Shaping an antibody against AcpA

The surface of the bacterial protein AcpA covered by this antibody spanned two helical stretches and their neighbouring loops, mixing basic, acidic and hydrophobic side chains.

The target sequence: MEGDDILAQLTRIVAGILDADSLELREETVARDVPGWDSLSNVQILLAIEKHFRVRFTTREIRGLENVGAICALLRARREGQAR

The starting antibody Fv: VH: EVQLVESGAEVKKPGASVKVSCKASGYTSTHSRMHWVRQAPGQRLEWMGWIKIVRYEIKYSQKFQDRVTITRDTSASTAYMELSSLRSEDTAIYYCARKFNFLLLDELPSYHSHLAYWGQGTLVTVSS VL: QSALTQPASVSGSPGQSITISCTGTSSDVEDFDYASWFQQHPGKAPKLMLYDVSIRPSGVSSRFSGSKSGNTASLTISGLQAEDEADYYCSSRASDSVRVFGGGTKLTVL

Predicted complex (target, then binder):
């Protein structure tokens, strides 16, 4: 699984929802440090992630997403076929 | 579906001002920009500026910044472009445009604003 | 504004392939990873044909494809058809959130 591809795709999604001119996401990035990423846009961002990667996150998984790296890890696990 | 509806055609004299409106309908993102682009007869497209309607933020083209004012009415999902001190070379079609609404379509999210939705255009004619 | 250079015109016969180039000519145009292409028929608003170099919106024919190399983006139309006769504009981001458009290319189908 290509982790850099997932992070690049997440960056495109978040920048697209926030209409950002430039955005660099790192795995340690937290939502509150990204201008415009608030509770309203977070819902839109998660829906866009689910749509793009064709996954559905459980409420428990969403509550466990502390940073971008956590999102990447969850997506990698889904692509490797592990059920959780 | 996002639709952009602009105000009707206008005829103005040199020195006057014109204010064109652009109303967005359908679902819109809180961060989406409304762009203004004009096209004089037989000429290329010229970007004039953008405004974020909900989270008020504006950018103007250097060419137009002294004469253009872009405003908005968030309650009406409407942006306005006012061009002052009109000259004959300002005769053009004025378009509003916006990027894709990813949540409504099966399109890939765009990293930058791509002008997917366009208003029908507003012809402004400046003549003596 | 920074210039994007396109040929003024191109032509082709039905069934042929043609390519329209778009070259950034100023330091303000730094990244063509986000180039867009528009088709405009007379009297109509521009239609987005490609964004982010090569991505086609839904409803755009697979005959339209895009690529880039350095500061040059290219639009290729294969299987040329009469309705492809139109003006074509490239666009990109310049520095500081500014949008720039190319001068346009008139495509004639002979």
């Amino acid at each position: 699984m290509e982790g850099d591809d997932i992070l690049a795709q997440l960056t495109r999604i978040v920048a697209g929802i926030l209409d950002a001119d430039s955005l660099e996401l790192r795995e340690e990035t937290v939502a509150r440090d990204v201008p415009g990423w608030d509770s309203l846009s977070n819902v839109q961002i998660l829906l866009a992630i689910e749509k793009h990667f064709r996954v559905r996150f459980t409420t428990r998984e969403i509550r466990g997403l502390e940073n971008v790296g956590a999102i990447c890890a969850l997506l990698r696990a889904r692509r490797e076929g592990q059920a959780r | 579906e996002v639709q952009l509806v602009e105000s009707g055609a206008e005829v103005k004299k040199p020195g006057a001002s014109v204010k064109v409106s652009c109303k967005a309908s359908g679902y819109t993102s809180t961060h989406s920009r409304m762009h203004w682009v004009r096209q004089a007869p037989g000429q290329r497209l010229e970007w004039m500026g953008w405004i974020k309607i909900v989270r008020y933020e504006i950018k103007y083209s250097q060419k137009f910044q002294d004469r253009v004012t872009i405003t908005r009415d968030t309650s009406a999902s409407t942006a306005y472009m006012e061009l002052s001190s009109l000259r004959s070379e300002d005769t053009a079609i004025y378009y509003c445009a916006r990027k894709f609404n990813f949540l409504l379509l099966d399109e890939l999210p765009s990293y930058h604003s791509h002008l997917a939705y366009w208003g029908q255009g507003t012809l402004v004619t400046v003549s003596s | 504004q920074s210039a994007l250079t396109q040929p003024a015109s191109v032509s082709g016969s039905p069934g042929q392939s043609i390519t329209i180039s778009c070259t950034g000519t100023s330091s303000d145009v730094e990244d063509f990873d986000y180039a867009s292409w528009f088709q405009q028929h007379p009297g109509k608003a521009p239609k987005l044909m490609l964004y982010d170099v090569s991505i086609r919106p839904s409803g755009v024919s697979s005959r339209f494809s895009g690529s880039k190399s350095g500061n040059t983006a290219s639009l290729t139309i294969s299987g040329l058809q009469a309705e492809d006769e139109a003006d074509y504009y490239c666009s990109s981001r310049a520095s500081d959130s500014v949008r720039v458009f190319g001068g346009g290319t008139k495509l004639t189908v002979l």

The site ran from Thr11 to Ser22 and took in parts of the stretch from Pro35 to His52. Antibody residues carry H: for the heavy chain or L: for the light, numbered sequentially along each chain, and target residues have no prefix. All structures and effects on binding came from computer prediction, not laboratory measurement. The starting design, the first lead, had no reliably predicted pose.

The first trial made two substitutions in CDR-H3, the heavy chain's third binding loop. After H:Pro109→His/H:Ser113→Tyr, predicted affinity was level with the current lead. Neither design docked convincingly, so the tie said little about either position.

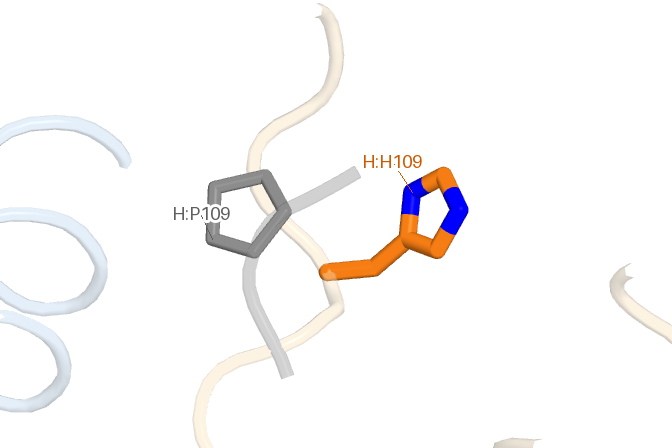
H:Pro109→His, with the old binder laid onto the new pose, the old side chain gray and the new orange; target residues would be blue, but none is close enough to be drawn. Each close-up shows one of several predicted models, with close polar atoms joined by dashes; the discussion ignores those that don't recur across predictions.

In simulations, H:Leu105→Ser/H:Leu108→Tyr, also in CDR-H3, was predicted to bind far more favorably and became the current lead. A credible pose appeared, with H:Tyr108 hydrogen-bonding to Asp4 and resting against Arg12 and His52, while H:Ser105 grazed Lys51. Polar groups may have suited these charged surroundings better than two leucines, though the credit could not be divided.

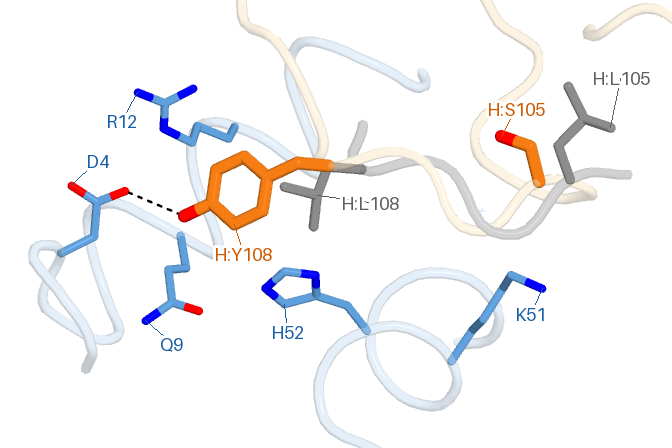
H:Leu105→Ser/H:Leu108→Tyr with Asp4, Gln9, Arg12, Lys51 and His52.

The summary for H:Ser110→Asn/H:Tyr111→Gln, further along that loop, was a large predicted setback. H:Ser110 had lightly touched Arg12, Ala15 and Gly16, and H:Tyr111 had packed against Thr11 and Arg12. The variant had no dependable pose, perhaps because asparagine crowded the helix or glutamine could not replace the ring's nonpolar surface.

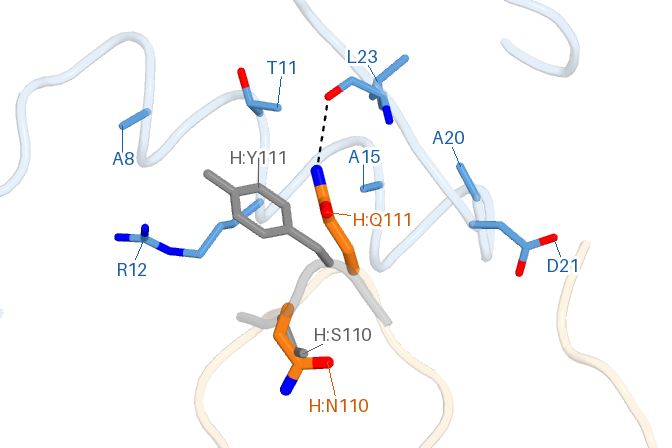
H:Ser110→Asn/H:Tyr111→Gln with nearby residues including Thr11, Arg12 and Ala15.

After H:Lys52→Arg/H:Leu104→Asp/H:Tyr111→Leu/L:Arg99→Tyr, the binder gained predicted affinity, and all four were carried forward. In CDR-H2, where lysine had only brushed Asp19, H:Arg52 hydrogen-bonded to the backbone of Leu18 and Asp19, a job suited to arginine's broad, donor-rich tip. In CDR-L3, L:Tyr99 bonded to Asp21, where the arginine had made no lasting contact. H:Leu111 kept the packing on Thr11 and Arg12, and H:Asp104, like the leucine before it, hardly reached Lys51. The new hydrogen bonds plausibly outweighed the loss of CDR-H3 packing on His52 and of L:Arg93's bond to the Asp21 backbone.

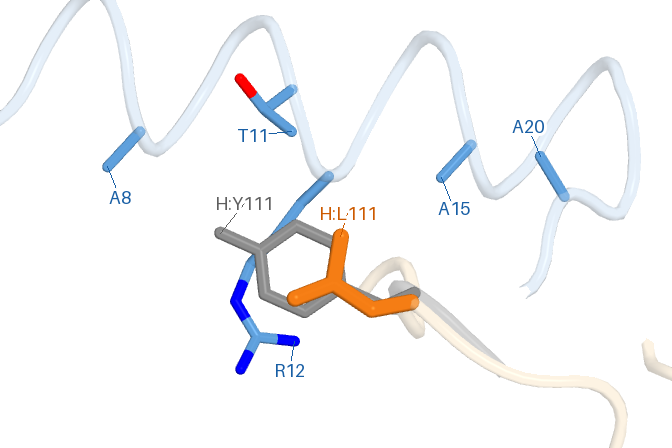
H:Tyr111→Leu with Ala8, Thr11, Arg12, Ala15 and Ala20.

The modelled H:Thr28→Ser/H:Tyr108→Gln variant bound about as favorably as the current lead and was not kept. Position 28, in CDR-H1, skimmed Gln44 either way. Glutamine gave up the tyrosine's packing on Arg12, while H:Asp106 lost its salt bridge to Lys51 and H:His112 its hold on Asp21. L:Arg93 regained its bond, but the tie suggested that the lost contacts were dispensable.

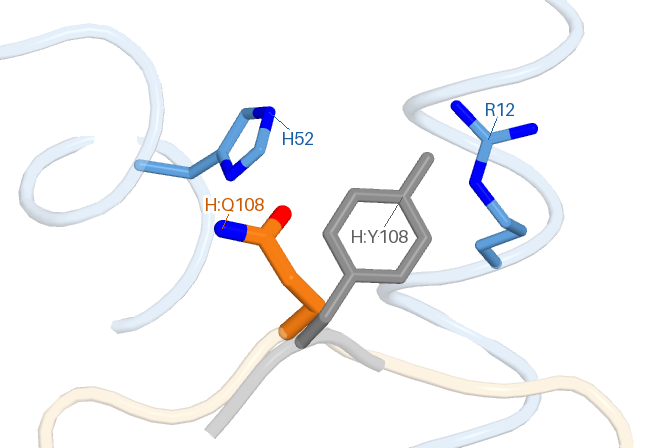
H:Tyr108→Gln with Arg12 and His52.

For H:Ser105→Leu/H:Asp106→Asn/H:Pro109→Glu/H:Ser113→Tyr, all in CDR-H3, the prediction was a setback. Position 105 kept its backbone hydrogen bond to Lys51, but neutral asparagine could not keep the salt bridge. H:Pro109 had packed on Arg12 and Ile13 and bonded to Arg12 through its backbone, and H:Ser113 had hydrogen-bonded to Asp19. Neither replacement held a steady contact, so losing the compact proline and serine may have loosened the loop's fit.

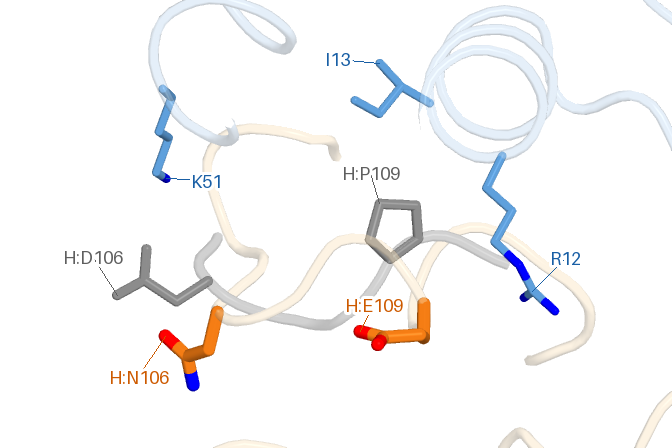
H:Asp106→Asn/H:Pro109→Glu with Arg12, Ile13 and Lys51.

After H:Asp106→Pro/H:Ser110→Ala/H:Leu111→Val/H:Ser113→Val, predicted affinity fell below that of the current lead. Proline removed the charge pairing with Lys51, alanine drew away from the helix, and the shorter H:Val111 reached Arg12 but no longer Thr11. H:Val113 had no hydroxyl to offer Asp19. Any of these could have contributed.

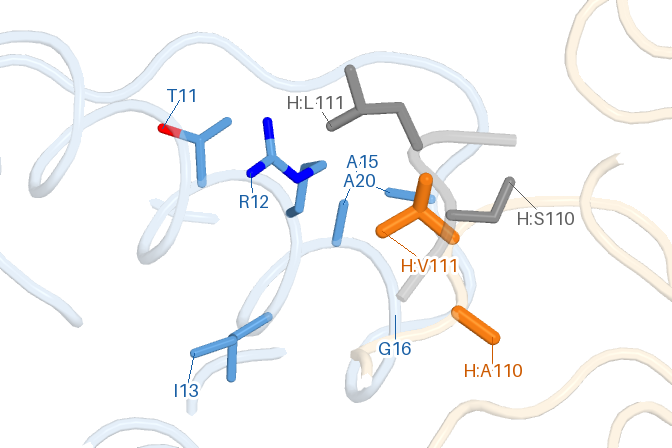
H:Ser110→Ala/H:Leu111→Val with nearby residues including Thr11, Arg12, Ala15 and Gly16.

In simulations, H:Arg33→Ile/H:Pro109→Leu was predicted to bind far less favorably. From CDR-H1, H:Arg33 had formed salt bridges with Asp19 and Asp21, also packing on Asp19 and hydrogen-bonding to its backbone. Isoleucine could supply neither the charge nor the side-chain hydrogen bonds. With the proline that had lain on Arg12 and Ile13 gone too, no trustworthy pose remained.

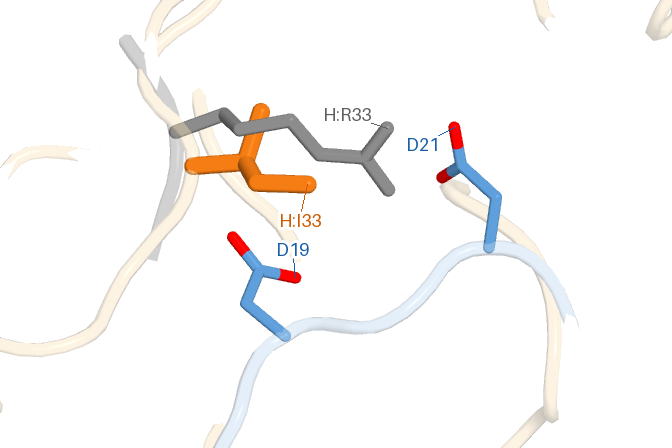
H:Arg33→Ile with Asp19 and Asp21.

The summary for H:Ser29→Ala/H:Tyr108→Ser was a neutral change in predicted binding, leaving the lead in place. Position 29, in CDR-H1, lost a faint touch on Ile17 and kept one on Gln44. H:Ser108 made no stable contact, and the H:Asp106 and H:His112 interactions dropped away again. The tyrosine ring appeared unnecessary in this background.

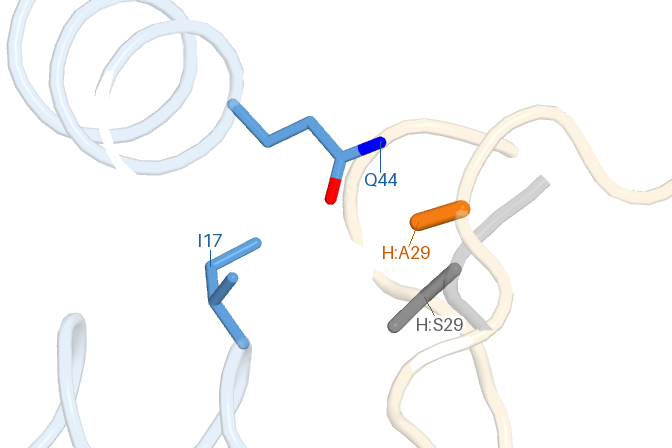
H:Ser29→Ala with Ile17 and Gln44.

After H:Phe102→Ile/H:Tyr108→Ser, both in CDR-H3, predicted affinity again matched the current lead, which stayed. Phenylalanine had rested on Gly16, whereas isoleucine settled against the hydrophobic Ile13, Ile17 and Ala48 and made a backbone bond to Lys51. H:His31 gained a bond to Asp38, while the H:Tyr108, H:Asp106 and H:His112 contacts went as before. The extra packing brought no evident net benefit.

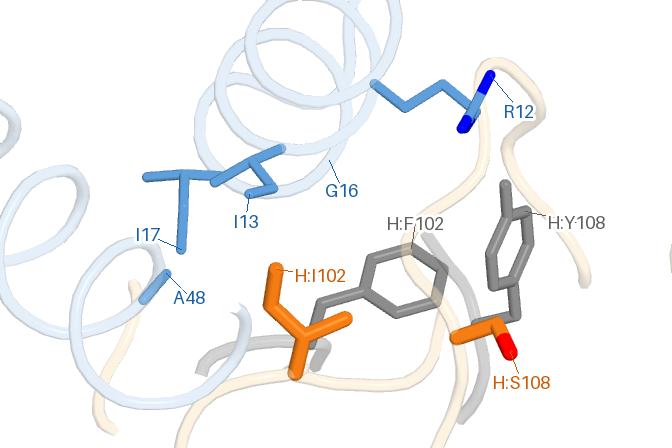
H:Phe102→Ile/H:Tyr108→Ser with Arg12, Ile13, Gly16, Ile17 and Ala48.

The modelled H:Arg52→Gly/L:Tyr99→Trp variant bound much less favorably than the current lead. Glycine had no side chain to reach the backbone of Leu18 and Asp19, and tryptophan, lacking tyrosine's hydroxyl, only grazed Asp21. H:Arg33 also lost its salt bridge to Asp19. Although H:Arg55 picked up the Leu18 backbone, the network around the acidic loop seemed to have frayed.

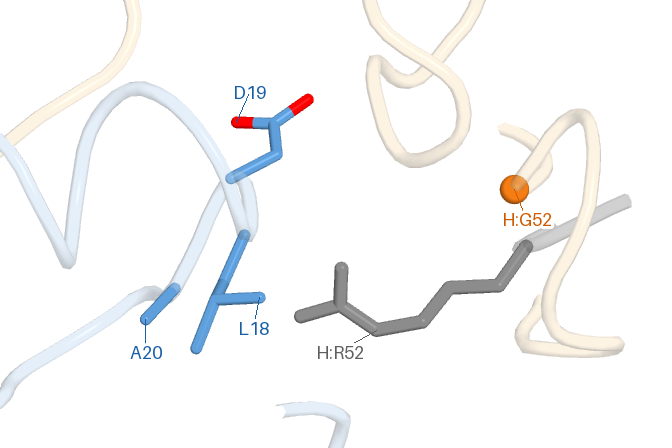
H:Arg52→Gly with Leu18, Asp19 and Ala20.

For H:Arg33→His/H:Ser105→Trp, the prediction was a severe setback. The model no longer placed the antibody with any certainty. Histidine, shorter and mostly uncharged, was probably a poor substitute for arginine at Asp19 and Asp21, although a bulky tryptophan could also have disturbed the backbone bond from position 105 to Lys51.

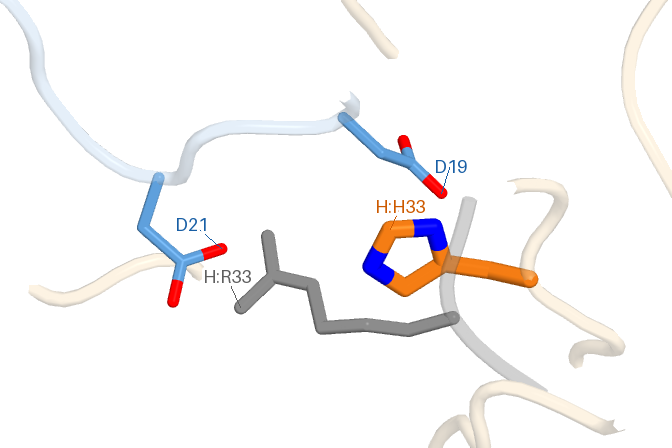
H:Arg33→His with Asp19 and Asp21.

After H:Ser29→Leu/H:Asn101→Asp, predicted affinity rose, and this variant became the current lead. Direct contacts did not explain it: leucine added only a light touch on Gly16 to those on Ile17 and Gln44, and position 101, in CDR-H3, stayed off the target. The loops may have settled differently, since new hydrogen bonds joined H:Thr30 to Gln44, H:His31 to Asp38 and H:Lys99 to the Ala15 backbone. H:His31 lost its packing on Leu18, and H:His112 its bond to Asp21.

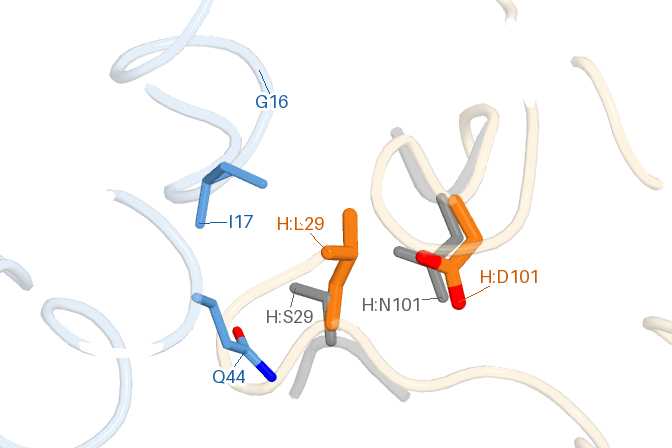
H:Ser29→Leu/H:Asn101→Asp with Gly16, Ile17 and Gln44.

The H:Thr28→Tyr/H:Leu111→Trp variant was predicted to bind less favorably than the current lead. Tryptophan extended the packing from Thr11 and Arg12 to Ala15, Ser22 and Leu23, but position 28 lost its backbone bond to Gln44. The links from H:Lys99 to Ala15, H:Asp106 to Lys51 and L:Arg93 to Ser22 also disappeared. The larger rings may have won surface at the expense of polar fit.

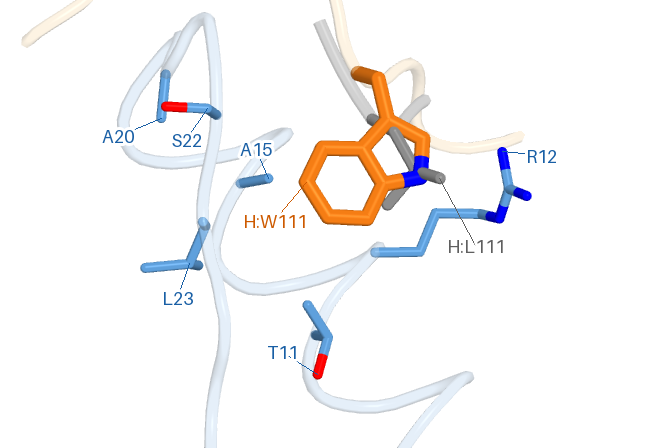
H:Leu111→Trp with nearby residues including Thr11, Arg12, Ala15, Ser22 and Leu23.

The summary for H:Phe102→Tyr/H:Ser105→Ala was no real change in predicted binding, and the lead stood. Tyrosine lay on Gly16 as phenylalanine had, and both positions kept their bonds to Lys51, which used the antibody's backbone and needed no particular side chain. H:Lys99 let go of Ala15 and L:Arg93 of Ser22 without apparent cost.

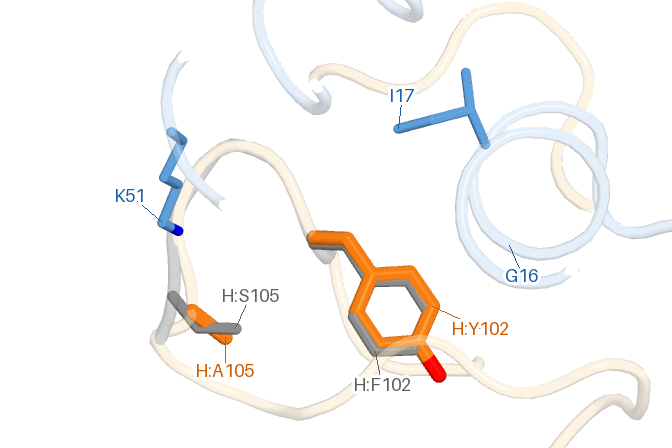
H:Phe102→Tyr/H:Ser105→Ala with Gly16, Ile17 and Lys51.

After H:Arg33→Tyr/H:Arg52→Tyr, predicted affinity dropped sharply. The arginines had gripped Asp19, Asp21 and the Leu18 backbone, and without them no convincing pose emerged. Tyrosine can donate a hydrogen bond but carries no positive charge, which probably left the acidic loop poorly matched.

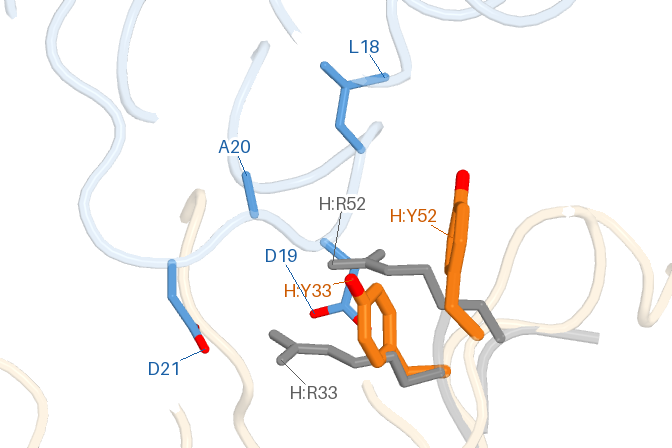
H:Arg33→Tyr/H:Arg52→Tyr, with the variant laid onto the earlier design's pose, beside Leu18, Asp19, Ala20 and Asp21.

The best design overall carried H:Ser29→Leu/H:Lys52→Arg/H:Asn101→Asp/H:Leu104→Asp/H:Leu105→Ser/H:Leu108→Tyr/H:Tyr111→Leu/L:Arg99→Tyr. It was predicted to bind far better than the start, with a confidently modelled interface.

Its sequence: VH: EVQLVESGAEVKKPGASVKVSCKASGYTLTHSRMHWVRQAPGQRLEWMGWIRIVRYEIKYSQKFQDRVTITRDTSASTAYMELSSLRSEDTAIYYCARKFDFLDSDEYPSLHSHLAYWGQGTLVTVSS VL: QSALTQPASVSGSPGQSITISCTGTSSDVEDFDYASWFQQHPGKAPKLMLYDVSIRPSGVSSRFSGSKSGNTASLTISGLQAEDEADYYCSSRASDSVYVFGGGTKLTVL

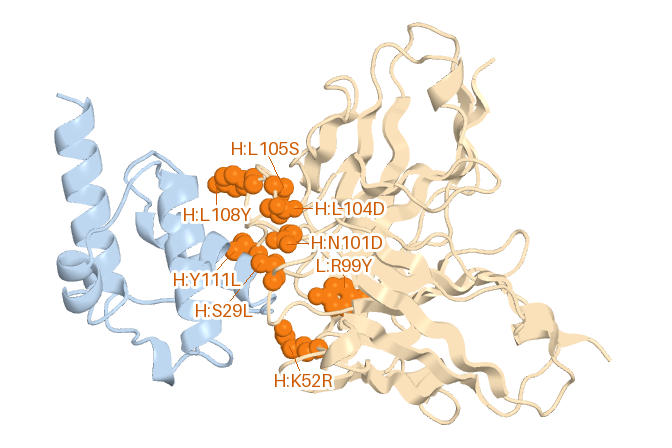
The whole final complex, with the target pale blue, the binder pale orange and side chains that differ from the start as orange spheres.

The predictions favored, above all, positive charge and hydrogen-bond donors around Asp19 and Asp21. H:Arg33 and H:Lys99 supplied salt bridges, H:Arg52 held the target's backbone, and H:Ser113, L:Ser97 and L:Tyr99 added hydroxyls. Every variant replacing H:Arg33 or H:Arg52 fared far worse, though each carried a second substitution.

Along the helices, the predictions favored compact nonpolar side chains: H:Pro109 on Arg12 and Ile13, H:Leu111 on Thr11 and Arg12, and the never-varied H:Leu103 on Ile17, Gln44, Leu47 and Ala48. Position 102 accepted phenylalanine, tyrosine or isoleucine, position 105 did well with serine or alanine, and position 108 was permissive once the pose was established. By these models, a binder should avoid giving up the arginines at the acidic loop, stripping the serines at 110 and 113, or adding bulk merely to touch more of the target.